# Substitutions in an antibody Fv against a Roadblock/LAMTOR2 domain

Target, a Roadblock/LAMTOR2 domain-containing protein from Deinococcus: MTATTSKQTALNDALSALRSTLPELKGVIIATSDGLPVAQTMGAGVDANRVAAMAATALGLGKRINDTLAAGTLTELSVSGTEGQVFLYSCGRGVLAVVTPAVMNLGLLHMEARDTAKVIAMVL

Starting Fv: VH: QVQLQQSGPRLVRPSQTLSLTCAISGDSITNDSVIWSWIRQSPSRGLEWLGRTLYFGDWFNDYAVSVKSRITVNPDTSRNQFTLQLNSVTPEDTALYYCARATPSEKPGGGSYFDYWGQGTLVTVSS VL: QSALTQPASVSGSPGQSITISCTGTSSDVGGFDGVNWYQQHPDKAPKVLLYEVSKRPSGVSSRFSGSKSGNTASLTISGLQAEDQADYHCSSRDEDGQPVFGGGTKLTVL

The site combines a nonpolar patch (Leu11, Val38, Val123, Leu124), a loop carrying Ser33 and Asp34, and a helical face running from Asn49 to Arg64. Basic side chains dot it: Lys7, Arg50, Lys63, Arg64 and Arg93.

Binder residues carry H: (heavy) or L: (light), while target residues have no prefix. Numbering is sequential along each chain. All structures and binding outcomes here are computed, not measured. Each mutant is built on, and compared with, the best design so far, called the incumbent.

## H:Ser33Tyr/H:Ile35Lys

Problem: H:Ser33 grazes Arg93, and H:Ile35 rests against Asp34. Is H:Ser33Tyr/H:Ile35Lys predicted to strengthen or weaken binding?

Solution: Predicted to weaken it. No reliable pose emerges, so contacts cannot show which substitution is responsible.

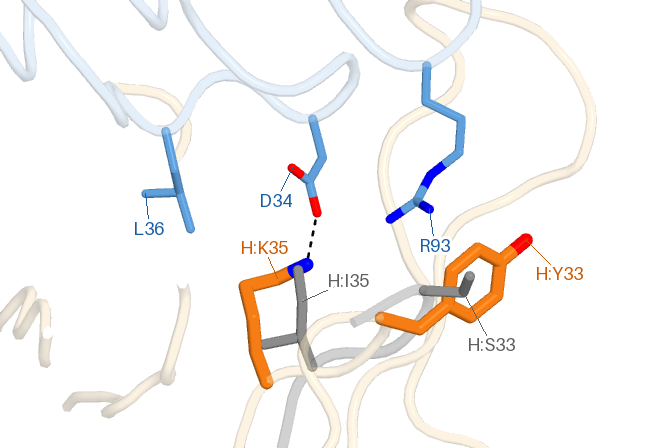
H:Ser33Tyr/H:Ile35Lys near Asp34, Leu36 and Arg93, with old side chains gray, new ones orange and target residues blue. Throughout, dashed lines are the polar contacts of just the one model drawn; some don't hold up in repeat predictions, and the text doesn't count them.

## L:Asp33Trp

Problem: In CDR-L1, L:Asp33 lies against Arg64 and forms a salt bridge with it. Does L:Asp33Trp improve predicted binding?

Solution: No, it makes it worse. The pose is uncertain, but tryptophan cannot supply the charge pairing, a likely cost.

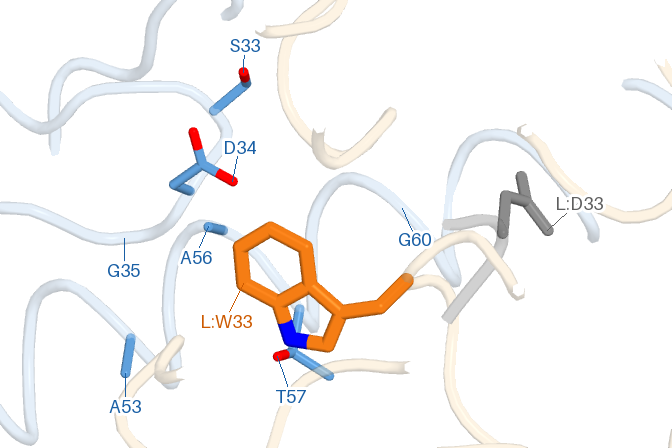
L:Asp33Trp laid onto the incumbent's pose, with Asp34, Ala53, Thr57 and Gly60.

## H:Gly111Leu

Problem: In CDR-H3, H:Gly111 brushes Ser33 and Asp34. Is H:Gly111Leu predicted to be affinity-enhancing, affinity-reducing or affinity-neutral?

Solution: Affinity-enhancing in the model, and it becomes the incumbent. Leucine only skims Asp34, but H:Arg52 gains a salt bridge to that residue as H:Ile35 eases away. Replacing flexible glycine may help indirectly by shaping the loop.

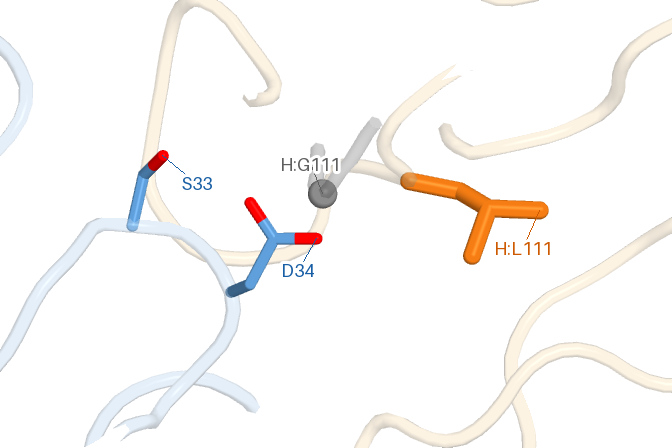
H:Gly111Leu beside Ser33 and Asp34.

## L:Arg93Met

Problem: In CDR-L3, L:Arg93 hydrogen-bonds to Thr57. True or false: L:Arg93Met is expected to outperform the incumbent.

Solution: False, it is expected to underperform badly. No dependable pose is found. Methionine retains a long chain but lacks the charge and hydrogen-bond donors, so polar interactions probably matter here.

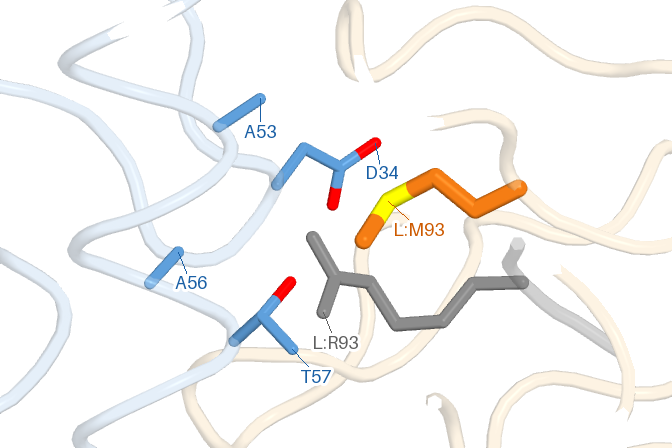
L:Arg93Met with Asp34, Ala53, Ala56 and Thr57.

## L:Gly97Asn

Problem: L:Gly97, also in CDR-L3, lightly touches Asp34 and Ala53. Does L:Gly97Asn confer improved recognition?

Solution: Yes, predicted recognition improves, and the substitution is kept. Asparagine sits against Asp34 and hydrogen-bonds to the Ala53 backbone, so its amide plausibly links the target's loop and helix. H:Ser105 and H:Pro108 also settle onto Ser33, although the H:Arg52 salt bridge goes.

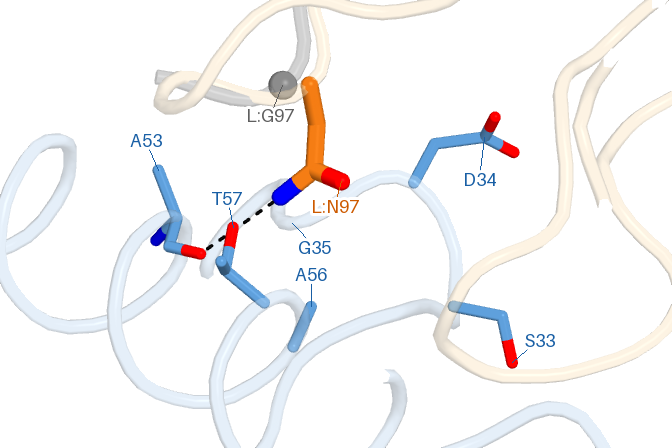
L:Gly97Asn among Asp34, Gly35, Ala53 and Thr57.

## H:Glu106Trp

Problem: In CDR-H3, H:Glu106 just reaches Ser33, Gly92 and Arg93. Is H:Glu106Trp predicted to strengthen or weaken binding?

Solution: Predicted to weaken it greatly. The mutant cannot be placed confidently. A bulky ring may fit poorly where an acid complements nearby Arg93.

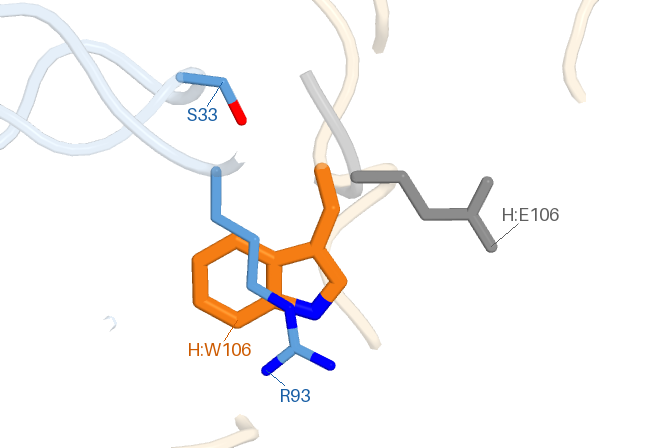
H:Glu106Trp beside Ser33 and Arg93.

## H:Phe60Tyr/H:Leu111Ile

Problem: H:Phe60 in CDR-H2 leans on Val38, and H:Leu111 skims Asp34. Does H:Phe60Tyr/H:Leu111Ile improve binding?

Solution: No, predicted binding is far worse. Tyrosine meets Pro37 and Val38, while isoleucine makes no lasting contact. H:Ser105 and H:Pro108 lose their packing against Ser33, though new polar contacts form nearby. A shift in CDR-H3 may be the cost, but neither conservative substitution can be blamed alone.

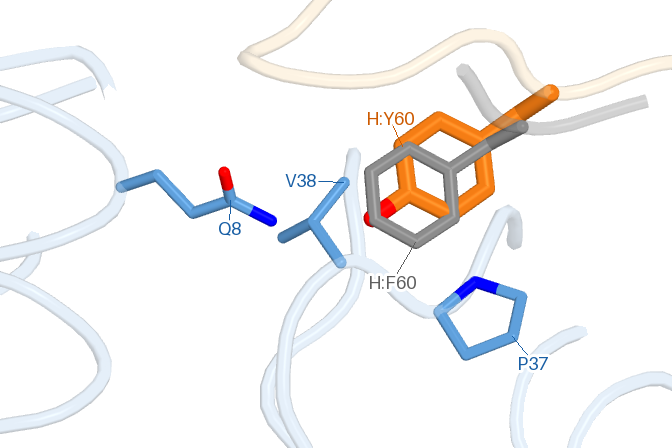
H:Phe60Tyr with Gln8, Pro37 and Val38.

## H:Ser33Gln/H:Phe56Asp/L:Arg93His

Problem: H:Ser33 grazes Lys7; H:Phe56 nestles among Lys7, Gln8, Leu11, Val38 and Leu124; L:Arg93 bonds to Thr57. How would you categorise H:Ser33Gln/H:Phe56Asp/L:Arg93His: affinity-enhancing, affinity-reducing or affinity-neutral?

Solution: Predicted to be strongly affinity-reducing. There is no trustworthy pose. Placing an acid in the nonpolar patch is a plausible cause, as is losing the arginine's charge.

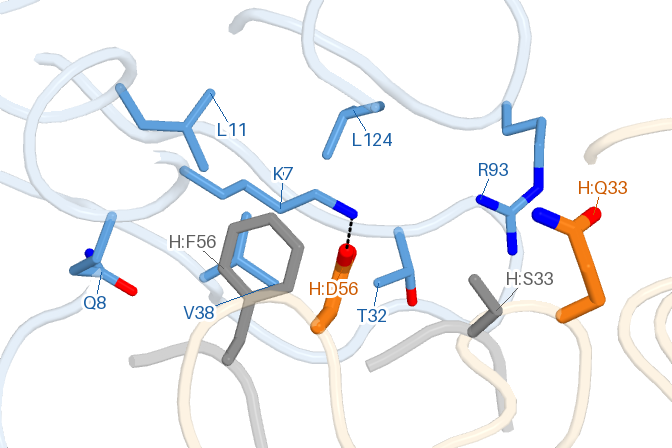
H:Phe56Asp and H:Ser33Gln with Lys7, Leu11, Val38, Arg93 and Leu124.

## H:Ile35Thr

Problem: H:Ile35 in CDR-H1 now only brushes Asp34. True or false: H:Ile35Thr is expected to outperform the incumbent.

Solution: False, it is expected to underperform. Threonine faintly contacts Asp34 and Leu36. L:Asn97 gains contacts, but CDR-H3 loses packing at Ser33 and a hydrogen bond to Asp34. Isoleucine may help support that neighbouring loop.

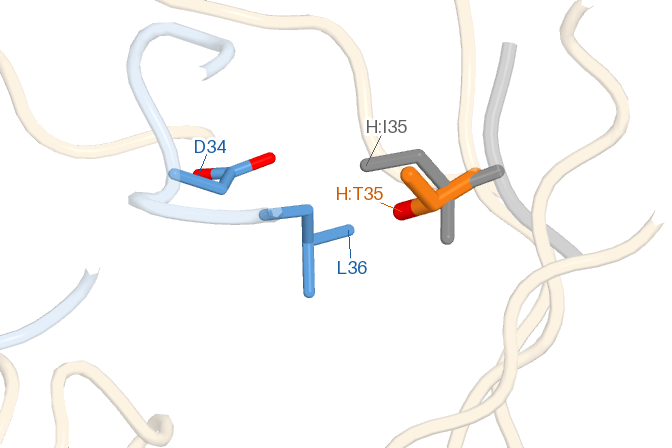
H:Ile35Thr beside Asp34 and Leu36.

## H:Pro104Arg/L:Glu95Tyr

Problem: H:Pro104 skims Asp34 and Arg93, and the L:Glu95 backbone hydrogen-bonds to Thr57. Does H:Pro104Arg/L:Glu95Tyr confer improved recognition?

Solution: Yes, modelled recognition improves, and both are carried forward. Tyrosine keeps the backbone bond and adds packing against Thr57. The new arginine lies against Arg93 despite their like charges. Added contact surface may outweigh the repulsion, though the two contributions cannot be separated.

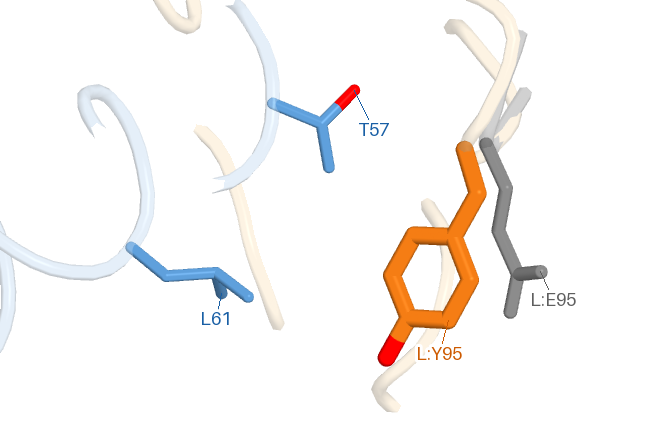
L:Glu95Tyr with Thr57 and Leu61.

## L:Phe32Gly

Problem: In CDR-L1, L:Phe32 covers Thr57, Gly60 and Leu61. Is L:Phe32Gly predicted to strengthen or weaken binding?

Solution: Neither; predicted binding stays about the same, and the incumbent stands. Glycine merely grazes Arg64. New hydrogen bonds, from H:Gly109 to the Ala56 backbone and from L:Asn97 to the Asp34 backbone, may offset the missing ring.

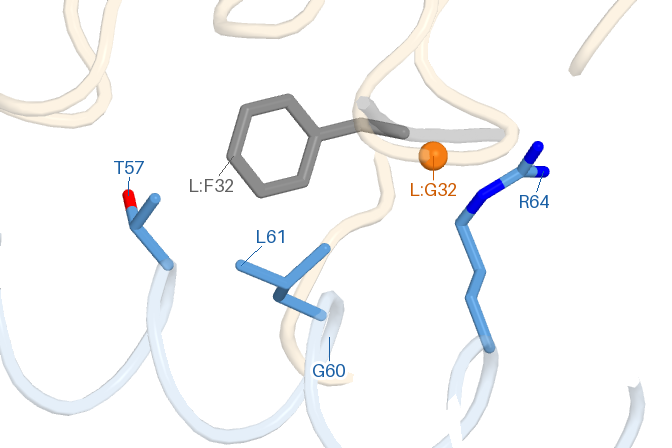
L:Phe32Gly with Thr57, Gly60, Leu61 and Arg64.

## H:Lys107Asp

Problem: In CDR-H3, H:Lys107 sits near the similarly charged Lys63. Does H:Lys107Asp improve predicted binding?

Solution: No, it is roughly neutral and is not kept. Aspartate just reaches Ser33 and Lys63, while H:Glu106 gains a salt bridge to Arg93. These favorable-looking changes leave the tie unexplained.

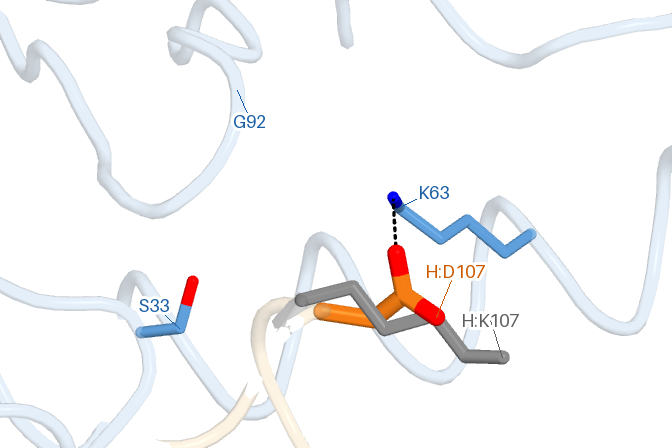
H:Lys107Asp near Ser33, Lys63 and Gly92.

## H:Phe60Met/H:Pro108Leu/L:Asn97Tyr

Problem: H:Phe60 contacts Pro37 and Val38; H:Pro108 rests on Ala56, Leu59 and Val95; L:Asn97 links Asp34 and Ala53. Is H:Phe60Met/H:Pro108Leu/L:Asn97Tyr affinity-enhancing, affinity-reducing or affinity-neutral?

Solution: Computed to be affinity-reducing. Methionine keeps the same partners, and leucine trades Val95 for Ser33. Tyrosine spreads over Asp34, Gly35, Ala53, Ala56 and Thr57 but lacks the hydrogen bond to Ala53. Broader contact may not replace a specific fit, though any of the three could be responsible.

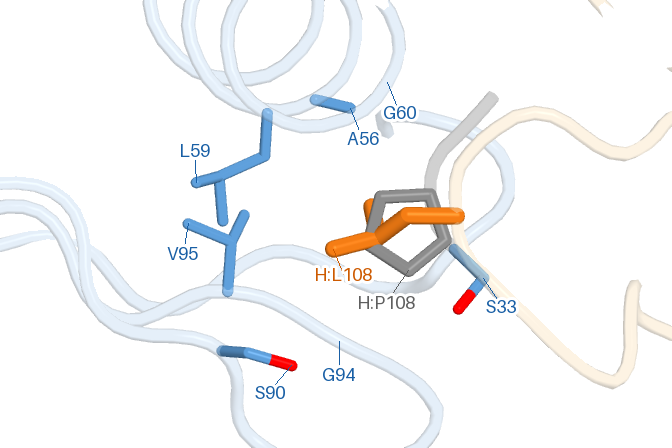
H:Pro108Leu among Ser33, Ala56, Leu59 and Val95.

## H:Lys107Ser

Problem: H:Lys107 still lies near Lys63. True or false: H:Lys107Ser is expected to outperform the incumbent.

Solution: False, the two are predicted to tie, so lysine stays. Serine lightly touches Ser33 and Gly92, and H:Arg104 loses its packing against Arg93. The repulsion between the lysines appears to cost little.

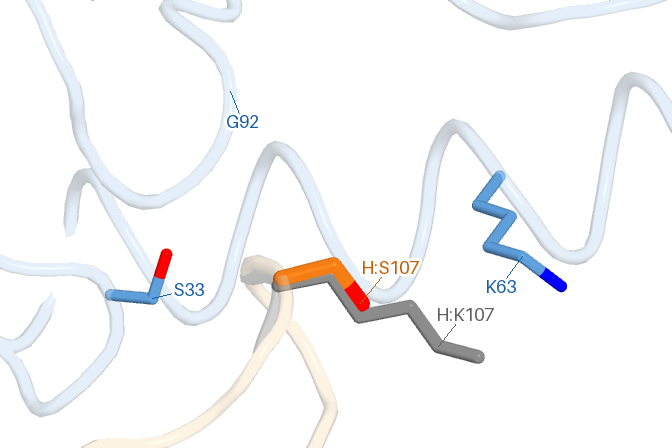
H:Lys107Ser near Ser33, Lys63 and Gly92.

## L:Phe32Ser/L:Asn97Asp

Problem: L:Phe32 covers Thr57, Gly60 and Leu61, while L:Asn97 touches Asp34 and bonds to the Ala53 backbone. Does L:Phe32Ser/L:Asn97Asp confer improved recognition?

Solution: No, predicted recognition worsens. Serine finds no stable partner, aspartate meets Ala53 without the hydrogen bond, and L:Tyr95 loses its bond to Thr57. Since L:Phe32Gly is tolerated, suspicion falls on aspartate, which lacks the amide donor and brings negative charge near Asp34. Its effect is not isolated, however.

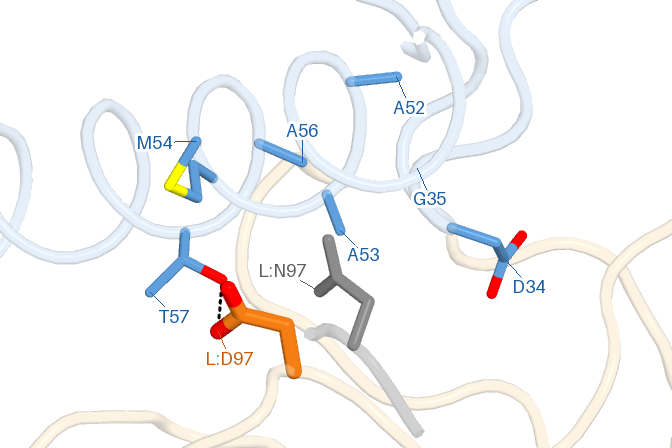
L:Asn97Asp among Asp34, Gly35, Ala53 and Thr57.

## H:Asp32Lys/H:Arg104Val/H:Lys107Ser

Problem: H:Asp32 in CDR-H1 forms a salt bridge with Lys7, H:Arg104 lies against Arg93, and H:Lys107 neighbours Lys63. Is H:Asp32Lys/H:Arg104Val/H:Lys107Ser predicted to strengthen or weaken binding?

Solution: Predicted to weaken it sharply. H:Lys32 touches Lys7 without a salt bridge, valine skims Asp34 and Arg93, and serine brushes Ser33 and Gly92. H:Lys107Ser alone is neutral, which suggests that the cost comes from the charge reversal, the smaller valine or both.

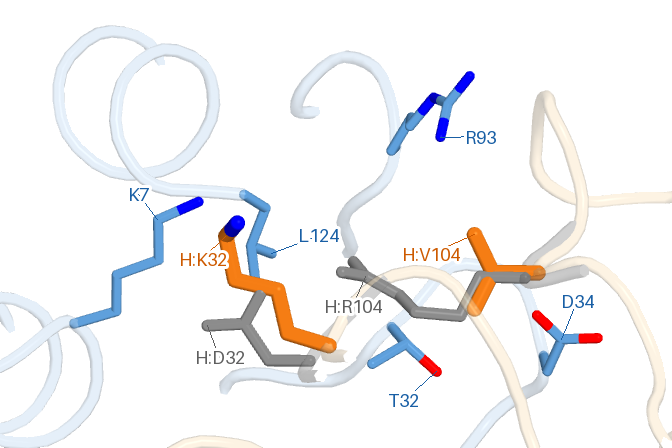
H:Arg104Val and H:Asp32Lys with Lys7, Asp34 and Arg93.

## H:Arg52Lys/H:Lys107Glu/L:Arg93Lys

Problem: H:Arg52 hydrogen-bonds to the Asp34 backbone, H:Lys107 neighbours Lys63, and L:Arg93 bonds to Thr57. Does H:Arg52Lys/H:Lys107Glu/L:Arg93Lys improve predicted binding?

Solution: Yes, and this mutant becomes the incumbent. H:Lys52 rests on Leu36, H:Glu107 lies against Lys63, and L:Lys93 only grazes Thr57. In the framework, H:Asp62 gains a salt bridge to Arg50. Glutamate may reach Lys63 better than aspartate or serine, but no single substitution can take the credit. Tolerance of L:Lys93 suggests that positive charge matters more there than the bond to Thr57.

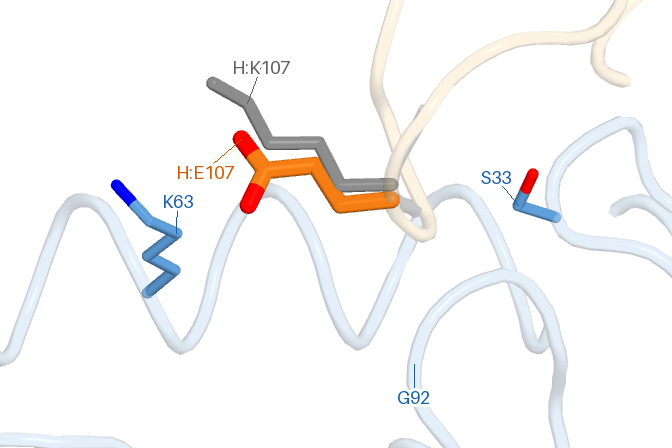
H:Lys107Glu near Ser33, Lys63 and Gly92.

## The best design

The overall best carries H:Arg52Lys/H:Pro104Arg/H:Lys107Glu/H:Gly111Leu/L:Arg93Lys/L:Glu95Tyr/L:Gly97Asn. It is predicted to bind far better than the start, with a confidently modelled interface.

Final Fv: VH: QVQLQQSGPRLVRPSQTLSLTCAISGDSITNDSVIWSWIRQSPSRGLEWLGKTLYFGDWFNDYAVSVKSRITVNPDTSRNQFTLQLNSVTPEDTALYYCARATRSEEPGGLSYFDYWGQGTLVTVSS VL: QSALTQPASVSGSPGQSITISCTGTSSDVGGFDGVNWYQQHPDKAPKVLLYEVSKRPSGVSSRFSGSKSGNTASLTISGLQAEDQADYHCSSKDYDNQPVFGGGTKLTVL

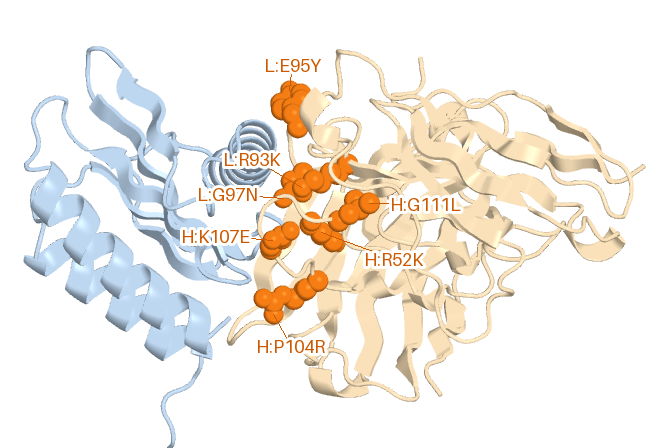
The final complex, with the target pale blue, the binder pale orange and side chains that differ from the start as orange spheres.

## What this target wants

The predictions favor acids facing the target's basic residues: H:Asp32 at Lys7, H:Glu106 at Arg93, L:Asp33 at Arg64, and H:Asp62 and L:Asp96 at Arg50. They also favor nonpolar packing, with H:Phe56 against Leu11, Val123 and Leu124, H:Leu54 against Leu36, H:Phe60 against Pro37 and Val38, and H:Pro108 against Ala56, Leu59 and Val95.

Around Ser33 and Asp34, the best model uses small, neutral hydrogen-bonding residues, H:Ser105 and L:Asn97. H:Ile35 and H:Leu111 appear to support the fit, and L:93 seems to need a positive side chain. H:Arg104 and L:Tyr95 are favored as a pair, while L:32 and H:107 are more forgiving.

The predictions argue against replacing interface acids with tryptophan, making H:35 polar or removing the charge at L:93. More tentatively, because these changes come in combinations, they discourage a base at H:32, an acid at H:56, and an acid or large ring at L:97.